# Reviewing a nanobody interface with an antibiotic biosynthesis monooxygenase

## The starting design and how it sat

The starting design was a nanobody (VHH) modelled against an antibiotic biosynthesis monooxygenase from a Rhodospirillaceae bacterium. All structures and binding outcomes here came from computation, and none was measured.

Target sequence, possibly one domain of the protein: MQAAIATLTAKEGAVDDLLAVGQEMAAAVNANEPGCLSYEVFKGEEANTIVFVERYENEAATEAHRNSDHFKTIGARMGPFMAARPAVLRLSDE

Starting nanobody sequence: QVQLQESGGGSVQAGGSLRLSCVASGSNFDLVSSDWYRQAPGKQRELVAGIFQDIMTVYGDFVKGRFTISRDNAKNTVYLQMDSLKPEDTAVYYCAAPTTDSKSPGDIYWGHGTQVTVSS

In silico complex, binder last:
């Protein structure tokens, strides 16, 4: 099992717009990625942040997420709302 | 063991263009996620542009529409195309990236910088 915790920092005033795109990503992942065990987005405790909590069956499922059309297209739409590129913590039970 | 080397800096007149390059060397390093920062004399280092996993790009508020970050996977090189340059863009420009074995955002490698000077 693999996991990721991705923290995204929005530009001032843009956190709700960023969250809306993030929710669209979560919907697409949950609908189209059978190897994804969970994919959830939250507002973070720090101002202007959202956090993705992601769990995958294995490395192949993690790579399927990164190569998916919806990750690429929806991910690109987040950039205009962000103050910095995502900070990602990668986790494994192996 | 990992080095980032910037190039392409120089002097141009306002309204001109420059293209910066950053090349990574080392076995545990790639530029799928990387940034350009700049620092003018007497100012703090600030984000110019970032790219995440070759899909998401971010830009500092001052950049909008004038600069473009991109990457060439085959050459492990990240670029910053700078158009419509202004005198206030004068700074040392730095490439920054995590290693492939980075455990957190705090594990970032920095290049030595390349000078950009824009005259009015």
């Amino acid at each position: 099992m693999q996991a990721a915790i991705a923290t995204l920092t929005a530009k001032e005033g843009a956190v709700d717009d960023l969250l809306a795109v993030g929710q669209e990503m979560a919907a697409a992942v949950n609908a189209n990625e059978p190897g994804c065990l969970s994919y959830e987005v939250f507002k973070g405790e720090e101002a202007n942040t959202i956090v993705f909590v992601e769990r995958y069956e294995n490395e192949a499922a993690t790579e399927a997420h990164r190569n998916s059309d919806h990750f690429k297209t929806i991910g690109a739409r987040m950039g205009p709302f962000m103050a910095a590129r995502p900070a990602v913590l990668r986790l494994s039970d192996e | 063991q990992v080095q980032l080397q910037e190039s392409g800096g120089g002097s141009v007149q306002a309204g001109g263009s420059l293209r910066l390059s950053c090349v990574a060397s080392g076995s545990n390093f790639d530029l799928v996620s990387s940034d350009w920062y700049r620092q003018a004399p007497g100012k703090q280092r600030e984000l110019v542009a970032g790219i995440f996993q070759d899909i998401m790009t971010v830009y500092g508020d001052f950049v909008k529409g004038r600069f473009t970050i991109s990457r060439d996977n085959a050459k492990n090189t990240v670029y910053l195309q700078m158009d419509s340059l202004k005198p206030e863009d004068t700074a040392v420009y730095y490439c920054a990236a995590p290693t492939t074995d980075s455990k957190s955002p705090g594990d970032i490698y920095w290049g030595h910088g390349t000078q950009v000077t824009v005259s009015s």

Numbering runs sequentially along each chain and follows no antibody scheme.

CDR2 made most of the contacts. Its Ile55 lay against Phe71 and Lys72 on a target helix, while Met56 reached the target's Gly75, Met78, Met82 and Pro86. The binder's Val58 covered Gly79, Met82 and Ala84, and its Phe52 rested on Arg85, Pro86 and Val88, where a target loop runs into a strand.

The target's Arg85 also touched Ser33 of CDR1 and Pro98 of CDR3, and formed a salt bridge with the binder's Asp35. The target's Lys11 had a hydrogen bond to the backbone of Tyr59 and a salt bridge with framework residue Asp61.

Each trial made one or more replacements in the parent, meaning the best design up to that point, and was compared with it.

## CDR1 beside Arg85 and CDR2 along the helix

Trial 1 made the CDR1 replacement S34N, and the predicted effect was negative. Ser34 had only grazed the target's Arg85, and asparagine found no lasting contact. The hydrogen bond from the binder's Tyr59 backbone to Lys11 also disappeared, suggesting that the larger side chain acted indirectly on how the nanobody sat.

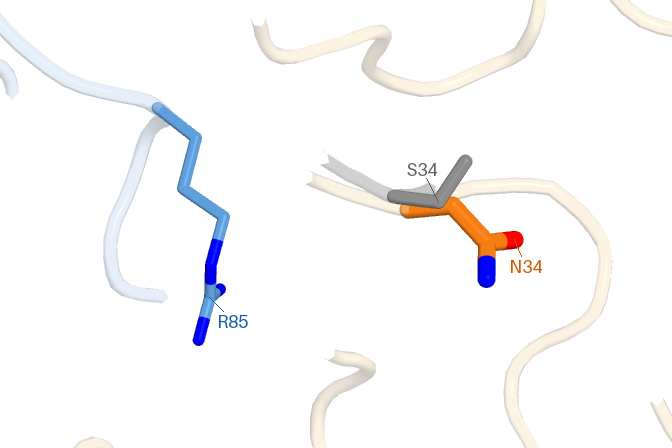
S34N is shown near Arg85, with the old side chain in gray, the new one in orange and the target in blue. These views use one predicted model apiece and draw its polar contacts as dashes; the description keeps to bonds found in a majority of the models.

In trial 2, M56I in CDR2 was predicted to be helpful. Methionine had spread over the target's Gly75, Met78, Met82 and Pro86, whereas isoleucine kept only Gly75 and Met82. The contacts alone do not explain the gain, but a shorter, less flexible side chain may fit the helix surface at glycine with less loss of freedom. This design became the parent.

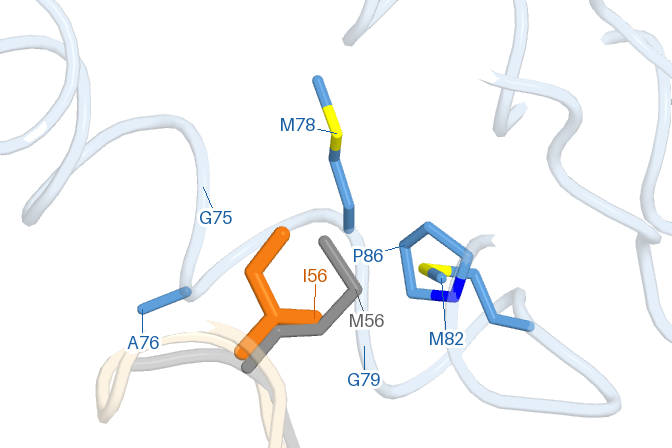
M56I is shown with the target's Gly75, Ala76, Met78, Gly79, Met82 and Pro86.

Trial 3 tested S34I, which had a strongly negative predicted effect. Isoleucine gave up serine's faint touch on Arg85 and held nothing on the target. Elsewhere the binder's Leu47 left Ala84, Phe52 left Arg85, and Ile55 slid from Phe71 to Gly75 and Ala76, while Val58 picked up Ala83. Bulk at position 34 seemed to displace neighbouring parts of the interface.

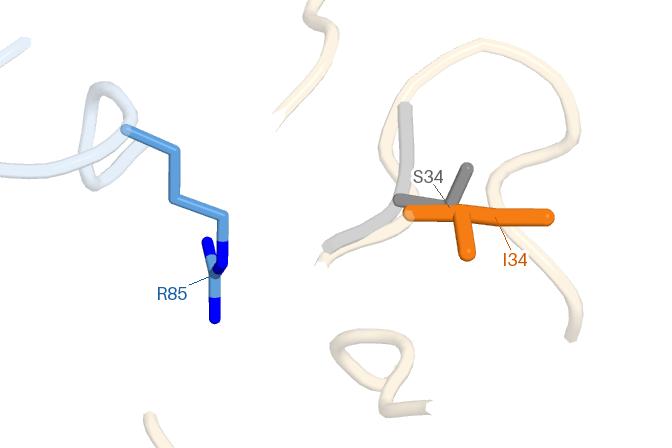
S34I is shown beside the target's Arg85.

Trial 4 combined S33K + I55W, a pair predicted to be very harmful. The binder's Lys33 pressed on Arg85 more than serine had, but brought a positive charge near the target's Arg90. Trp55 met the same Phe71 and Lys72 as isoleucine, and the binder's Val58 gained Arg85 as Phe52 lost it. Charge repulsion and crowding at the helix were both plausible, and the trial could not separate them.

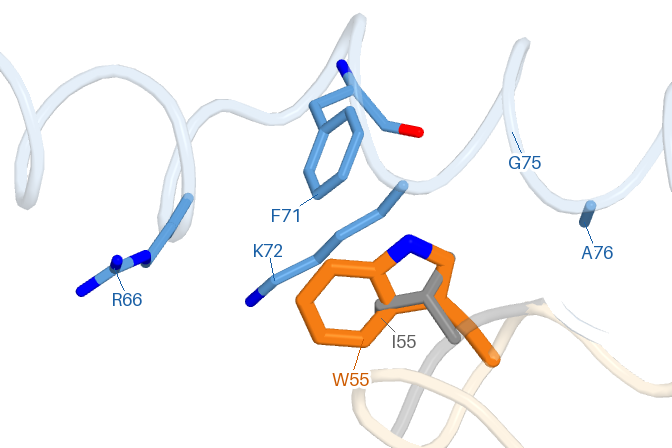
I55W is shown with the target's Arg66, Phe71, Lys72, Gly75 and Ala76.

For I56L, in trial 5, the predicted effect was negative. Leucine kept the target's Met82 and added Met78, Gly79 and Pro86, but let go of Gly75. Like methionine, it reached more widely than isoleucine and fared worse. The site appeared to prefer a compact side chain that branches close to the backbone.

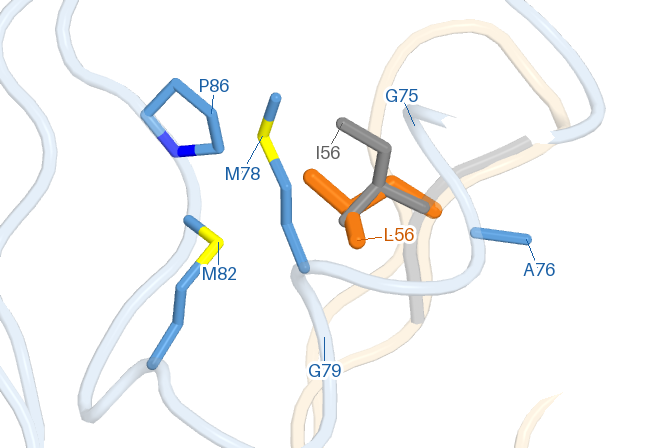
I56L is shown against the target's Gly75, Ala76, Met78, Gly79, Met82 and Pro86.

Trial 6 introduced S33T, predicted to be harmful. Threonine turned serine's marginal contact with the target's Arg85 into a firmer one, and the binder's Val58 also reached that arginine. These added contacts do not account for the loss, though the extra methyl group may have crowded the site.

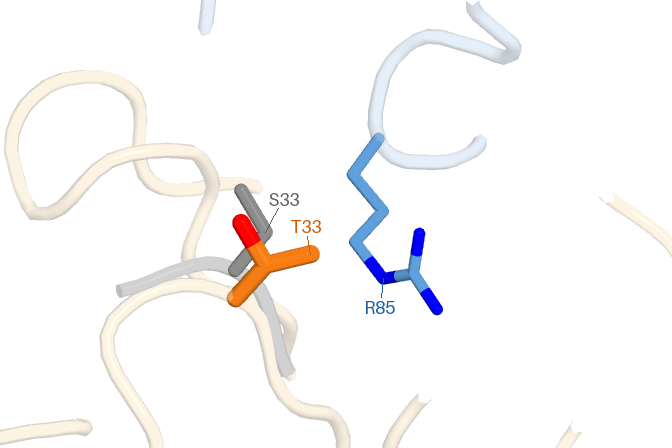
S33T is shown next to the target's Arg85.

The replacement in trial 7 was S34L, and its predicted effect was strongly negative. Leucine did not take over serine's light contact with Arg85. The binder's Ile55 gained Gly75, but as with S34I, Leu47 came off Ala84 and Phe52 off Arg85. Asparagine, isoleucine and leucine all exceed serine in size, so limited room within the nanobody was a reasonable common explanation.

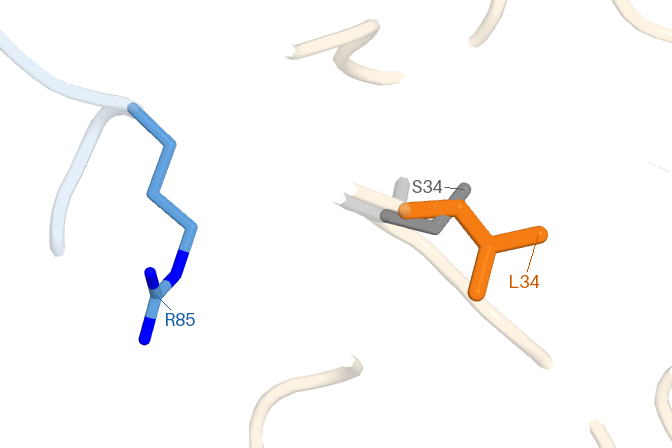
S34L is shown beside the target's Arg85.

## CDR2 over the target's loops

Trial 8 made V58Y, with a positive predicted effect. In the parent, valine touched the target's Met82 and Ala84, and tyrosine extended this to Gly79 and Arg85. A broad ring probably suits a surface of small residues and can lie along an arginine side chain. The binder's Asp61 also settled against Lys11 and Pro105 against Ala87, although Leu47 lost Ala84 and Phe52 lost Arg85. The design, carrying M56I + V58Y, became the parent.

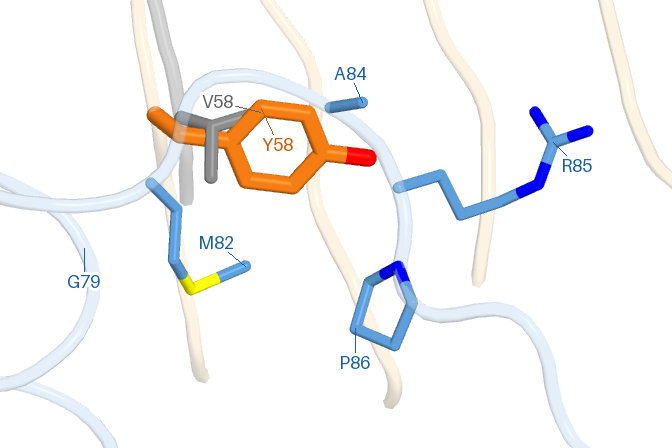
V58Y is shown with the target's Gly79, Met82, Ala84, Arg85 and Pro86.

Y59E, in trial 9, was predicted to be harmful. The hydrogen bond to the target's Lys11 survived, as it used the binder's backbone, but glutamate formed no salt bridge. The binder's Gln53 gained Arg66 while Pro105 lost Ala87. These shifts left the cause unclear, although the tyrosine ring may have supported the nanobody's own structure.

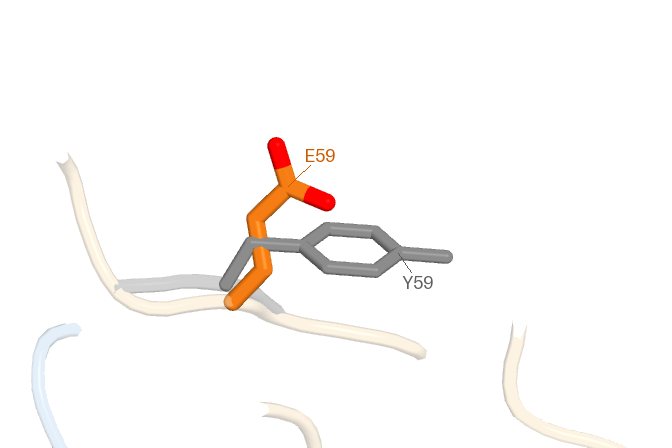
Y59E is shown with no target residue close enough to be drawn.

Trial 10 paired D35E + T57Y, and the predicted effect was negative. Glu35 kept the salt bridge to Arg85 without aspartate's close packing. Thr57 had skimmed the target's Gly79 and Pro80, whereas Tyr57 lay across Met82, Ala84, Arg85 and Pro86.

The nanobody shifted, with its Asp30 forming a salt bridge to Arg66, Gln53 touching that arginine and Leu31 reaching Arg90. Meanwhile Ile55 lost Lys72, and Ile56 lost both Gly75 and Met82. The new contacts apparently did not repay the weakened hold on the helix, though neither replacement could be blamed alone.

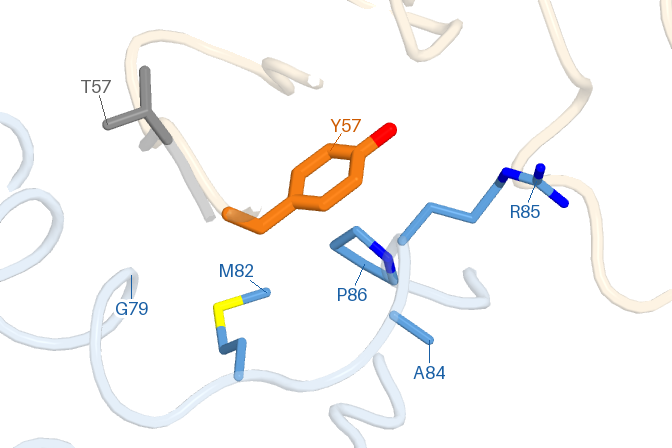
T57Y is shown with the target's Gly79, Met82, Ala84, Arg85 and Pro86.

## The strand and the surroundings of Arg85

Trial 11 placed K103I + I108V in CDR3, and the pair was predicted to be harmless, with no clear gain. Lys103 had hovered by the target's Leu89 and Arg90, while isoleucine made a hydrophobic contact with Val88. Shortening Ile108 loosened its contact with Arg85, and the binder's Pro105 lost Ala87. Gains and losses may have cancelled, and the parent was kept.

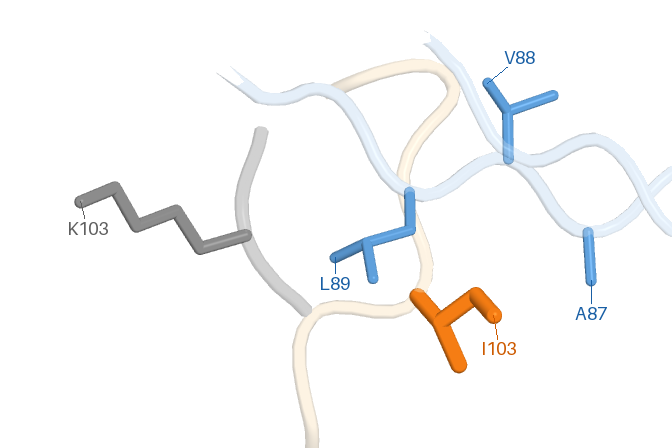
K103I is shown near the target's Ala87, Val88 and Leu89, with the old binder overlaid on the new pose.

In trial 12, Q53F + T57L had a strongly negative predicted effect. In the parent, Gln53 rested on the target's Phe71 and Thr57 lay at the margin by Gly79 and Pro80. The variant could not be placed reliably on the target, so its contacts offered no explanation. Both replacements exchanged a polar side chain for a larger hydrophobic one, and either or both could have been responsible.

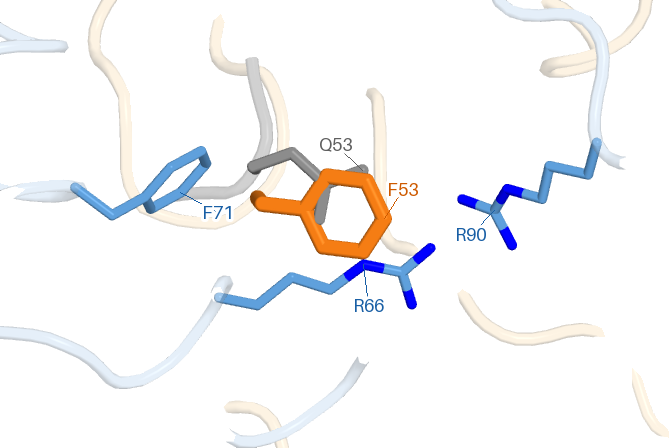
Q53F is shown with the target's Arg66, Phe71 and Arg90.

Trial 13 tested D35Q, whose predicted effect was neutral. Glutamine stayed against the target's Arg85 but, being uncharged, gave up the salt bridge. The binder's Pro105 gained a backbone hydrogen bond to Arg85, and Gln53 reached Arg66. The salt bridge therefore looked dispensable, perhaps because these contacts compensated. The parent kept Asp35.

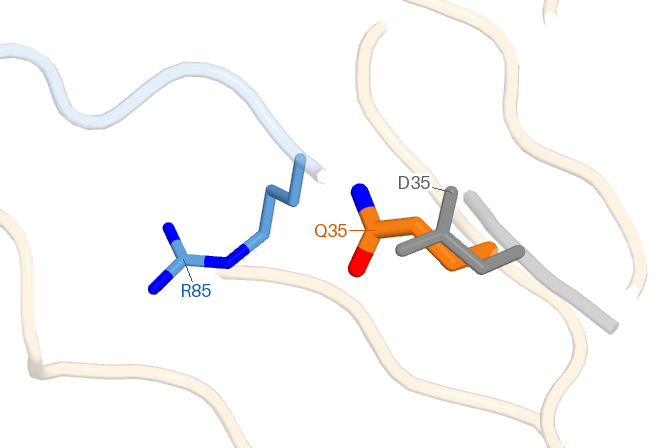
D35Q is shown beside the target's Arg85.

## The helix face and CDR3

I55V + K103N, in trial 14, was predicted to be harmless but no improvement. Valine preserved isoleucine's contacts with the target's Phe71 and Lys72. Unlike the loosely placed lysine, Asn103 lay on Ala87 and made a backbone-to-backbone hydrogen bond with Val88. The binder's Asp101 gained a salt bridge to Arg66, while Pro105 lost Ala87. CDR3 seemed able to meet the strand in several comparable ways, and the parent was unchanged.

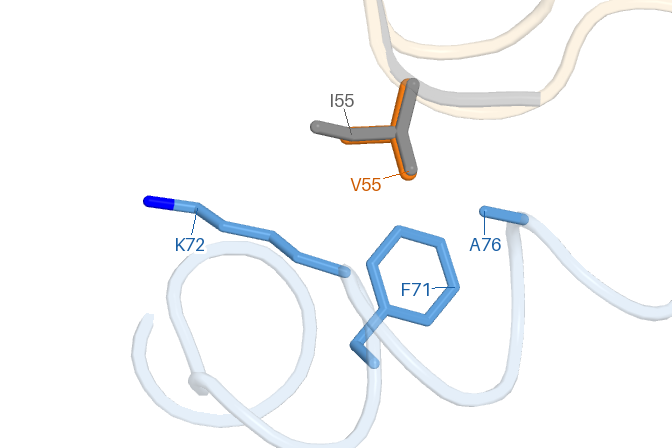
I55V is shown with the target's Phe71, Lys72 and Ala76.

Trial 15 made T57D, and the predicted effect was negative. Aspartate, like threonine, only brushed the target's Gly79 and Pro80, so the contacts did not explain the result. Every variant that replaced Thr57 fared worse, suggesting a role in shaping CDR2, but only this trial isolated the position.

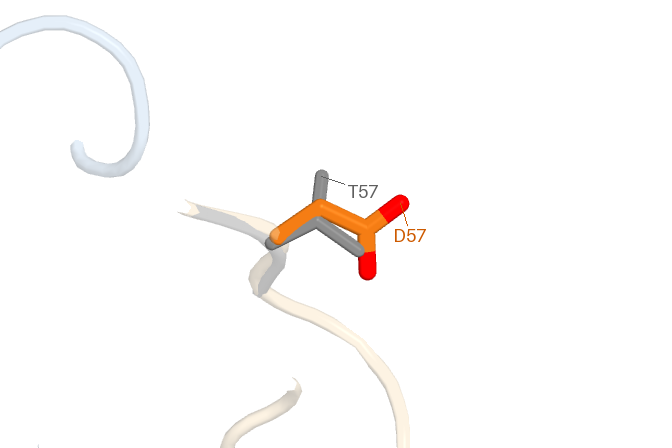
T57D is shown with no target residue near enough to appear.

Trial 16 combined I55V + G106D, which was predicted to be helpful. Val55 again kept the target's Phe71 and Lys72, and the binder's Gln53 gained Arg66. Neither glycine nor aspartate at position 106 held a lasting target contact. Aspartate might have restrained CDR3 or complemented the target's arginines from a distance, but neither replacement was tested alone, so the gain belonged to the pair. Both were kept.

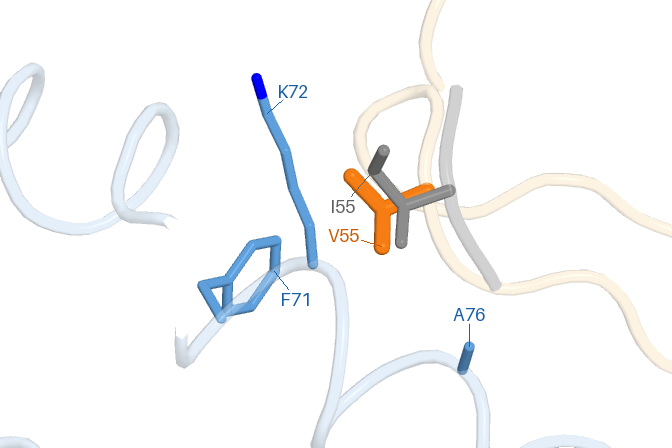
I55V is shown against the target's Phe71, Lys72 and Ala76.

## The resulting design

The best design came from trial 16 and carried I55V + M56I + V58Y + G106D. Its predicted binding was far better than that of the start, and its interface was modelled with confidence.

Final nanobody sequence: QVQLQESGGGSVQAGGSLRLSCVASGSNFDLVSSDWYRQAPGKQRELVAGIFQDVITYYGDFVKGRFTISRDNAKNTVYLQMDSLKPEDTAVYYCAAPTTDSKSPDDIYWGHGTQVTVSS

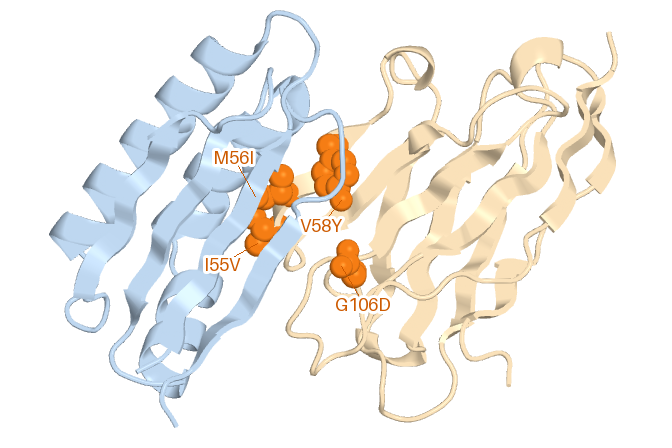
The whole final complex is shown with the target in pale blue, the binder in pale orange and the side chains that differ from the start as orange spheres.

## What this target wants from a binder

The predictions favor compact, branched hydrophobic residues along the target's helix: valine or isoleucine at binder position 55 against Phe71 and Lys72, and isoleucine at 56 against Gly75 and Met82. Over the adjoining loop they favor a broad aromatic ring, with Tyr58 spanning Gly79, Met82, Ala84, Arg85 and Pro86. Alongside these, the binder's Phe52 covered Pro86 and Val88, and Gln53 met Arg66 and Phe71.

The target's Arg85 accepted aspartate or glutamine at binder position 35, with Ile108 beside it. Lys11 was held by Asp61 and the Tyr59 backbone. On the strand, the binder's Pro105 lay along Ala87, Val88 and Leu89, and Lys103 made a backbone hydrogen bond with Arg90, although position 103 tolerated other side chains in paired trials. Asp106 was favored together with Val55.

The predictions argue against enlarging the binder's Ser33 or Ser34, using leucine or methionine at 56, and placing acidic residues at 57 or 59. On the weaker evidence of paired replacements, they also discourage positive charge at 33 near the target's Arg90 and bulky hydrophobic residues at 53, 55 or 57. Extra contacts often came with poorer predictions, so a side chain's fit appeared to matter more than its reach.